Student: The target is a putative quinol monooxygenase from Nocardia.

Target sequence: MAIQLTAILDIIPGRTADFESALTALARDAATEPGVLDYGFWRDPSRPGRYLLRELYVDQSAVDTHMALPAVAAFVADLPGWLADDTHADLESTAALTRIPLSRSVMVSSLDGGRHA

Starting minibinder sequence: SRRLRPLSPAARALLRAALERARRAARRLRRARRAGGEGGEEDIRAAERELRKVVKVFDIIVILFQPPP

Co-folded model of the target and the binder:
């Protein structure tokens, strides 16, 4: 059963380069793991220092394997020094996801769906 | 099943490291409170902020290894 983990973290403005560098390295490691289906992070353009992290795994065993990496331990050890004082630090886990790829046809059809009379 | 899973060696190592960081933060807070006088109030607030951040990271580790069903 696939597992999605999402986290929203607020990072001290002076530490965002270090934070992003660490996550970029973790994403490279994750790309070599067969149990990792997706792994990335995004910055909120309206909230400086706010990031969304999203990880998708084939099952819990894949999560455990990833979390055993030395780079993950290093990231976890550094994270308290990176978090903003009033950080919104949430973690959510969701199972049984269905992925629906967006296409140009889907994007164009939203013109019809958005204008119901 | 709703039973908690045994913690992996990796989970135990992460929790141990987070706990040691929390112990250091708690010691800093106690020293700041005992010093009390000039500048002590800012030292107390700084130590409290550090402790809160470490506790948040500890909670994240717990959820990663014991996700809800």
């Amino acid at each position: 059963m696939a597992i999605q983990l999402t986290a929203i973290l607020d990072i001290i403005p002076g530490r965002t380069a270090d934070f992003e560098s660490a996550l970029t390295a973790l994403a490279r490691d994750a790309a070599t793991e067969p149990g990792v289906l997706d792994y990335g992070f995004w910055r909120d353009p309206s909230r400086p220092g706010r990031y969304l992290l999203r990880e998708l795994y084939v099952d819990q065993s894949a999560v455990d394997t990833h979390m055993a990496l030395p780079a993950v331990a290093a990231f976890v050890a550094d994270l308290p020094g990176w978090l903003a004082d009033d950080t919104h630090a949430d973690l959510e886990s969701t199972a049984a996801l269905t992925r629906i790829p967006l296409s140009r046809s889907v994007m164009v059809s939203s013109l019809d769906g958005g204008r119901h009379a | 099943s709703r039973r908690l899973r045994p913690l992996s060696p990796a989970a135990r190592a992460l929790l141990r490291a987070a706990l040691e960081r929390a112990r250091r933060a708690a010691r800093r807070l106690r020293r700041a409170r005992r010093a009390g006088g000039e500048g002590g109030e800012e030292d107390i607030r700084a130590a409290e902020r550090e402790l809160r951040k470490v506790v948040k990271v500890f909670d994240i580790i717990v959820i990663l290894f014991q996700p809800p069903p």

All structures and changes in binding discussed here are computational predictions, not experimental observations.

What does the binder mutation R21A do in the first trial?

Tutor: The modelled interface is about as good as before. R21, on the binder's first helix, hydrogen-bonds to the backbone of target A77 and rests against P80. Alanine only grazes them, but binder L14 and A17 pick up contacts that may compensate. The starting design remains the current lead.

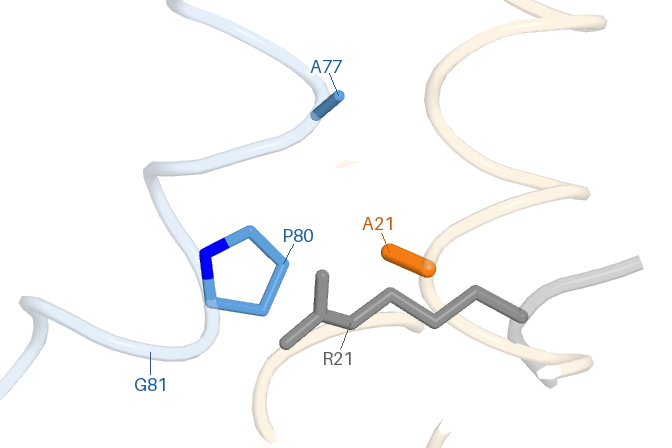
R21A is shown with the old side chain in gray, the new one in orange, and target A77, P80 and G81 in blue. Dashes in these pictures mark polar contacts in a single prediction; the text goes by what most predictions agree on, which may be fewer bonds.

Student: What about R5Y?

Tutor: The calculation has no real preference, so the mutation is not kept. Position 5 lies in the binder's opening loop, where arginine and tyrosine both lean on target Q60. That contact apparently needs no positive charge.

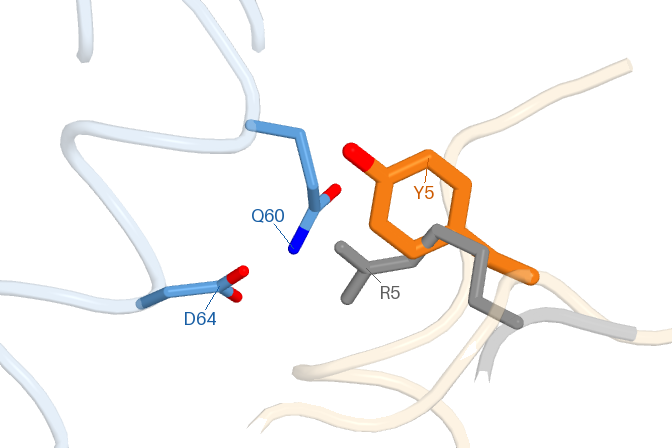
R5Y is shown beside target Q60 and D64.

Student: And R5E, at the same position?

Tutor: Again the outcome is essentially unchanged. Glutamate gives up the contact with target Q60, while binder K56 gains one with target A89. This suggests that position 5 contributes little, and R5 stays.

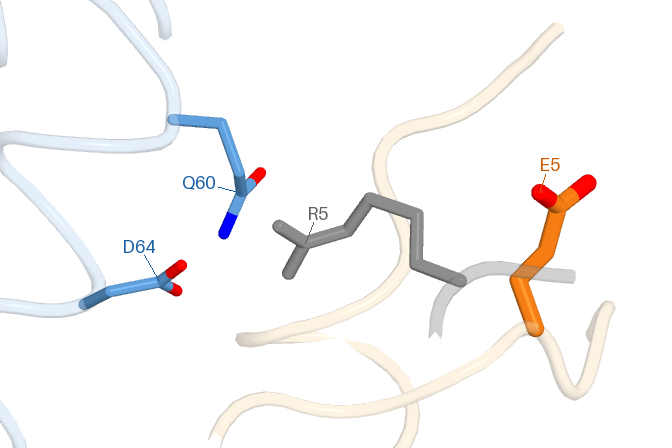
R5E appears with target Q60 and D64.

Student: How does L64I fare?

Tutor: The modelled interface improves greatly, and this becomes the current lead. On the binder's second helix, either residue sits against a hydrophobic patch formed by target L5, M67 and L91. With isoleucine, the backbone also hydrogen-bonds to target Q60, while binder R21 loses touch with target P80. Isoleucine branches closer to the backbone than leucine, which may seat this end of the helix more snugly.

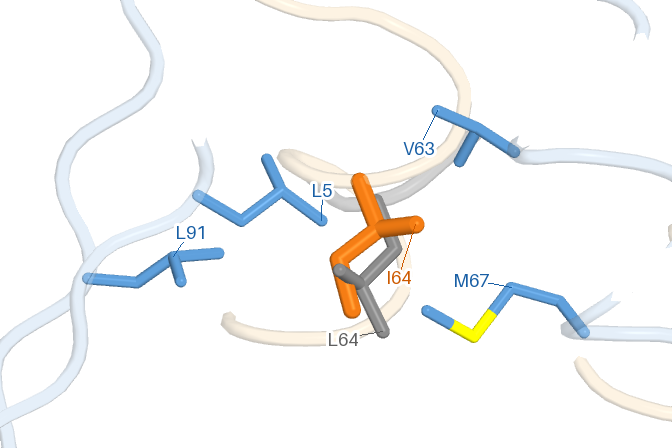
L64I is shown among target L5, V63, M67 and L91.

Student: What happens with K56R/I64P?

Tutor: The pair is strongly disfavored by the calculation and is dropped. In the current lead, binder K56 touches target T87 and binder I64 occupies the hydrophobic patch, but the variant cannot be placed reliably on the target. Proline lacks the backbone hydrogen that a helix relies on, making it a plausible cause, though this trial cannot separate the mutations.

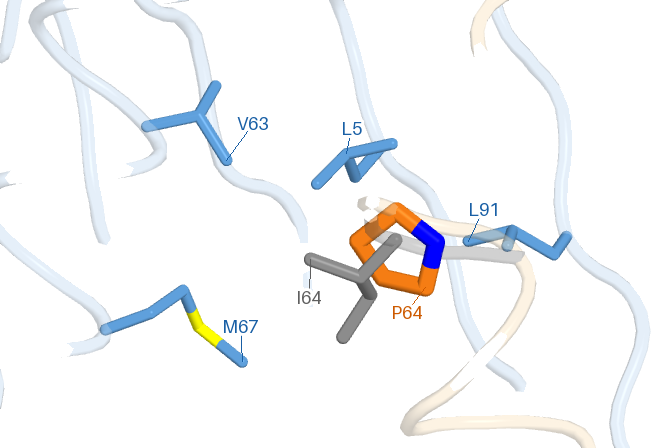
I64P is drawn with target L5, V63, M67 and L91.

Student: What is the result of A10I/R21K?

Tutor: The modelled interface deteriorates sharply, so neither is kept. The contacts do not explain it: these first-helix positions still meet target A68 and A77, respectively. Since alanine is tolerated at 21, extra bulk at 10 is the likelier problem, but that is only an inference.

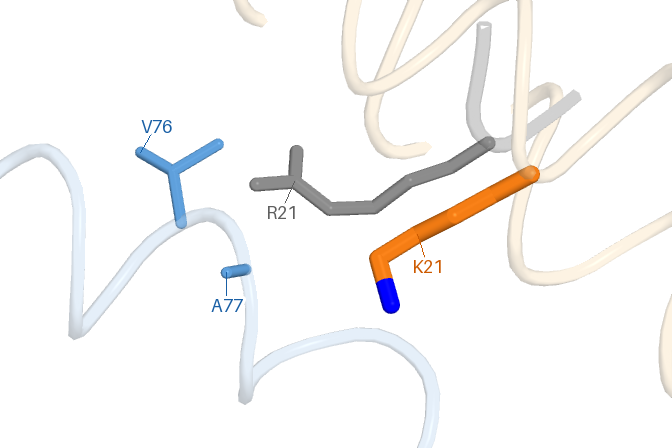
R21K is shown near target V76 and A77.

Student: How does K53Y compare with the current lead?

Tutor: It is heavily disfavored, and K53 stays. From the second helix, this lysine lies along target P80, L83 and D85, donates a hydrogen bond to the L83 backbone and forms a salt bridge with D85. With tyrosine, no dependable binding arrangement emerges. A rigid, neutral ring probably cannot replace a flexible chain with a charged tip.

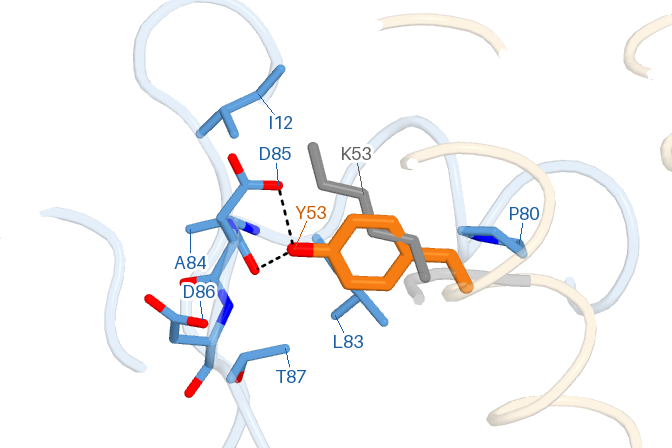
K53Y appears with target residues including P80, L83, A84 and D85.

Student: What does V57W do?

Tutor: It causes a large deterioration in the modelled interface and is discarded. V57, a helical turn beyond binder K53, nestles against target L79 and P80. The tryptophan variant has no trustworthy placement, perhaps because its large ring cannot fit where the two helices approach closely.

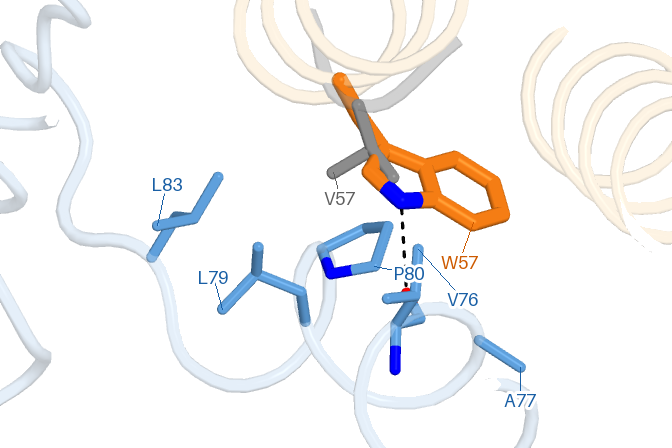
V57W is shown with target V76, A77, L79, P80 and L83.

Student: And the trial with I60M?

Tutor: The calculation favors it, and M60 joins I64 in the current lead. Isoleucine at this second-helix position touches target L91, whereas methionine reaches both L91 and L9. Its longer, flexible, nonpolar side chain seems well suited to spanning these leucines on the target's strands.

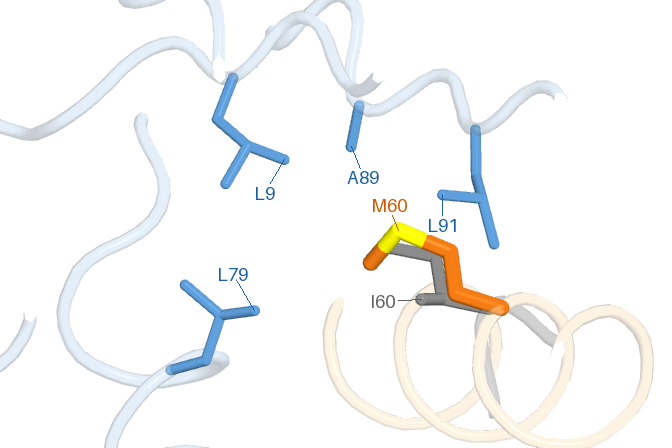
I60M is drawn among target L9, L79, A89 and L91.

Student: What comes of V57I/F65N?

Tutor: The modelled interface deteriorates markedly, and the current lead stands. Isoleucine at 57 keeps target P80 but loses L79. Near the end of the second helix, F65 lies against target D64 and M67, while asparagine finds no lasting partner. The binder also shifts, with its A10 and L14 leaving target A68 and A73. Crowding at 57, loss of the aromatic surface at 65, or both could be responsible.

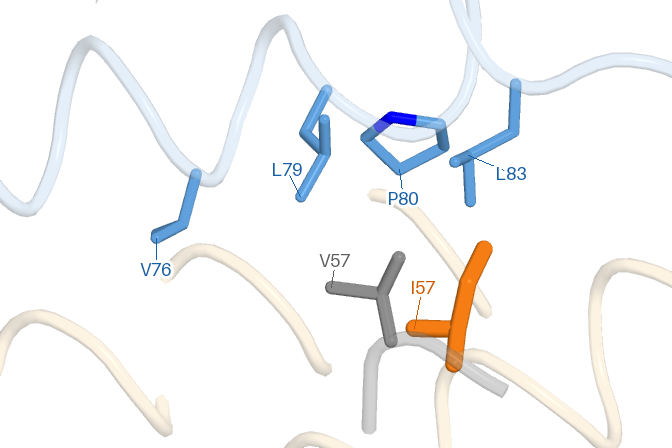
V57I appears beside target V76, L79, P80 and L83.

Student: How is R5N/K53L judged?

Tutor: It is strongly disfavored and not carried forward. In the current lead, binder R5 touches target Q60 and forms a salt bridge with D64, and asparagine does neither. Leucine at 53 still meets target P80 and L83 but loses the hydrogen bond and the D85 salt bridge. Binder R49 loses its own bridge to D85 as well. Given the earlier tolerance at position 5, the lost charge pairing around D85 is the likelier explanation, although it is not isolated.

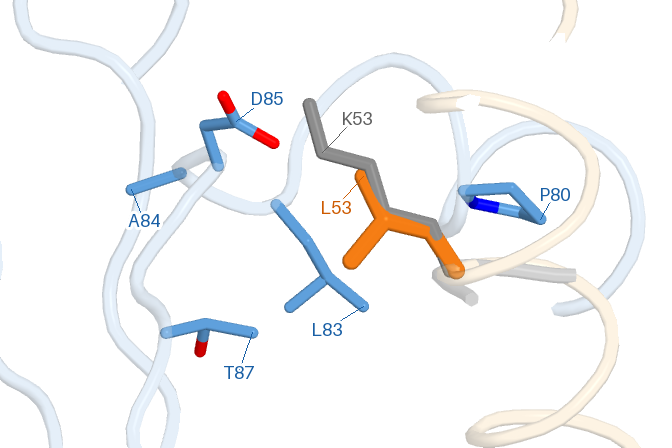
K53L is shown with target P80, L83, A84, D85 and T87.

Student: What does K56R do by itself?

Tutor: The modelled interface holds roughly steady, so K56 stays. Lysine contacts T87 and A89 in a target loop, while arginine gives up T87 and hydrogen-bonds to the A89 backbone, apparently an even trade. This points to proline as the trouble in K56R/I64P, though the current lead has since acquired M60.

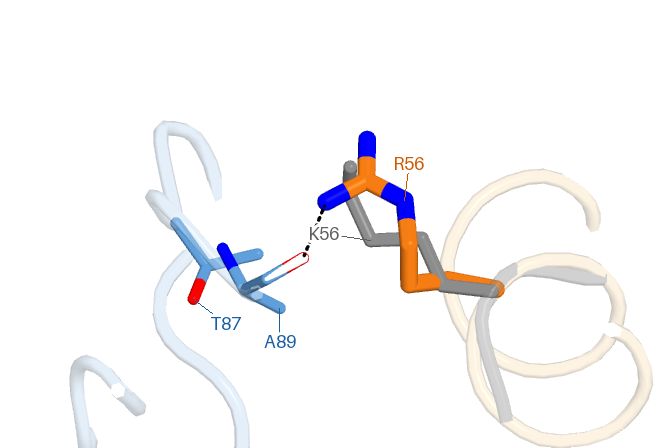
K56R is drawn next to target T87 and A89.

Student: What about R21E?

Tutor: This mutation is disfavored by the calculation and is left out. Arginine rests on target A77, but glutamate makes no consistent contact. Because alanine also makes little contact and carries no evident cost in the starting design, lost packing seems an incomplete explanation. The negative charge may be unwelcome here.

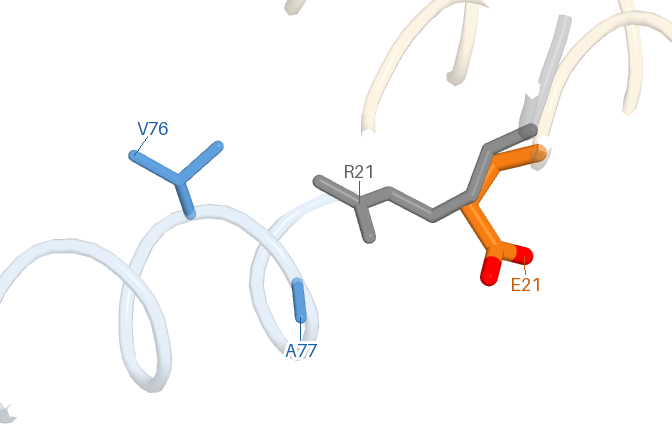
R21E appears near target V76 and A77.

Student: How does R21V/K53F turn out?

Tutor: The modelled interface deteriorates a great deal, and both mutations are set aside. Valine touches target A77 and P80, and phenylalanine spreads over target V76, L79, P80 and L83. However, the lysine's hydrogen bond and salt bridge vanish, and the binder moves, pulling its R5 off target Q60 and D64. Added nonpolar contact seems a poor substitute for those polar interactions, although valine may share the blame.

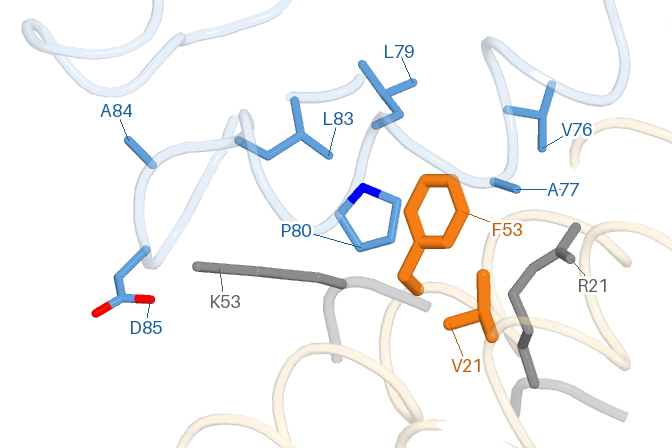
R21V/K53F is shown with target residues including V76, A77, P80, L83 and D85.

Student: What is the effect of V54N/I61L?

Tutor: The modelled interface improves, and both mutations enter the current lead. These second-helix positions keep their partners, with 54 against target P80 and 61 against target V76, while binder F65 loses contact with target D64. The contacts offer no clear reason for the gain, and neither mutation can be credited alone.

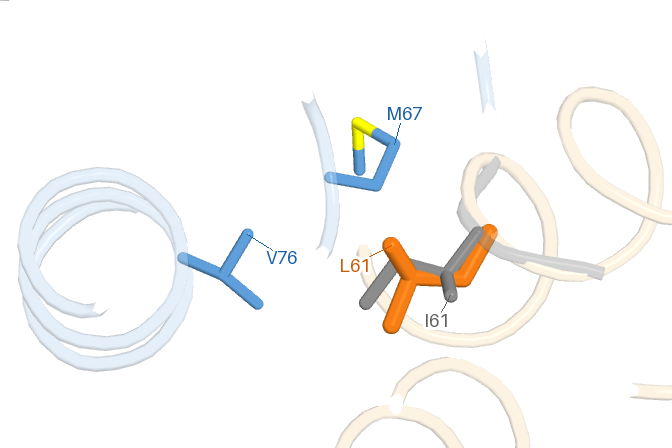
I61L is drawn beside target M67 and V76.

Student: And L61V?

Tutor: The calculation rates it about level with the current lead, which keeps L61. Valine, though smaller, still reaches target V76. With N54 present, this position seems to accept aliphatic side chains of differing size.

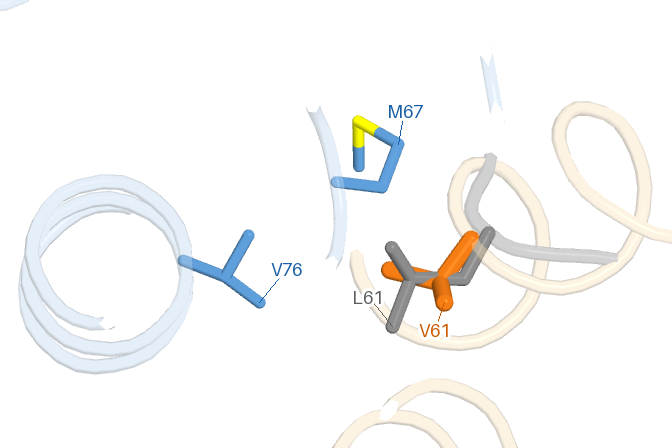
L61V appears with target M67 and V76.

Student: What happens with R3Y/R5D?

Tutor: There is no appreciable change, and neither is adopted. Position 3, in the binder's opening loop, has no stable target contact with either side chain. Aspartate at 5 loses target Q60 and the D64 salt bridge, while binder P68 gains contacts with target I3, S93 and T94. Those may compensate, or this salt bridge may simply be worth little.

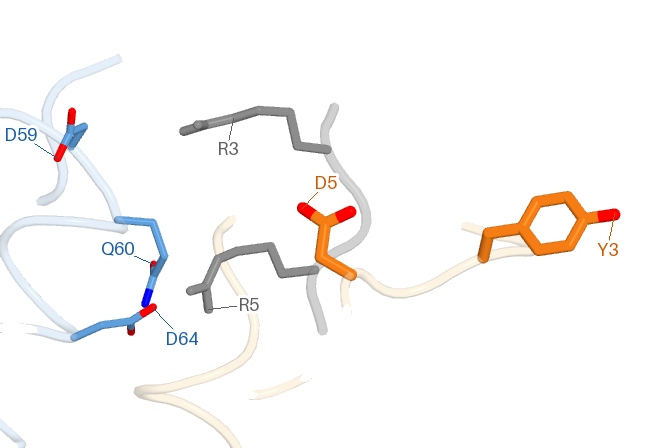
R3Y/R5D is shown with target D59, Q60 and D64.

Student: Which design is best overall?

Tutor: The one carrying V54N/I60M/I61L/L64I, which the calculation strongly favors over the start. Its interface is predicted with confidence.

Final sequence: SRRLRPLSPAARALLRAALERARRAARRLRRARRAGGEGGEEDIRAAERELRKNVKVFDMLVIIFQPPP

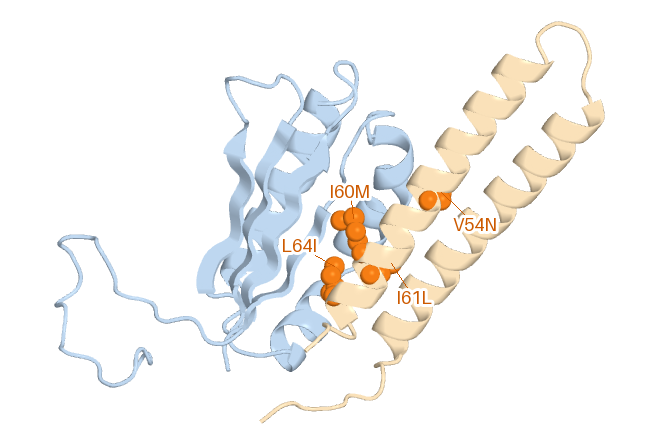
The whole final complex is shown with the target in pale blue, the binder in pale orange, and side chains that differ from the start as orange spheres.

Student: What does this target want from a binder?

Tutor: The predictions favor a helix with a closely fitted nonpolar face and a charged anchor. On that face, the clearest preferences are isoleucine at binder position 64, against target L5, M67 and L91, and methionine at 60, reaching target L9 and L91. Alongside them, the favored design has a compact valine at 57, an aliphatic residue at 61 over target V76, and phenylalanine at 65 against target M67. Asparagine at 54 is supported only as part of a pair.

The anchor appears to be binder K53, which engages the target's L83 backbone and, together with binder R49, the charge of target D85. Every variant replacing this lysine is strongly disfavored. By contrast, binder position 5 tolerates varied side chains, 56 takes lysine or arginine, and 21 accepts alanine.

The predictions argue against aromatic or aliphatic replacements at 53, tryptophan at 57 and glutamate at 21. With less certainty, because they appear only in paired mutations, they also discourage proline at 64, extra bulk at 10, and isoleucine at 57 combined with a small polar residue at 65.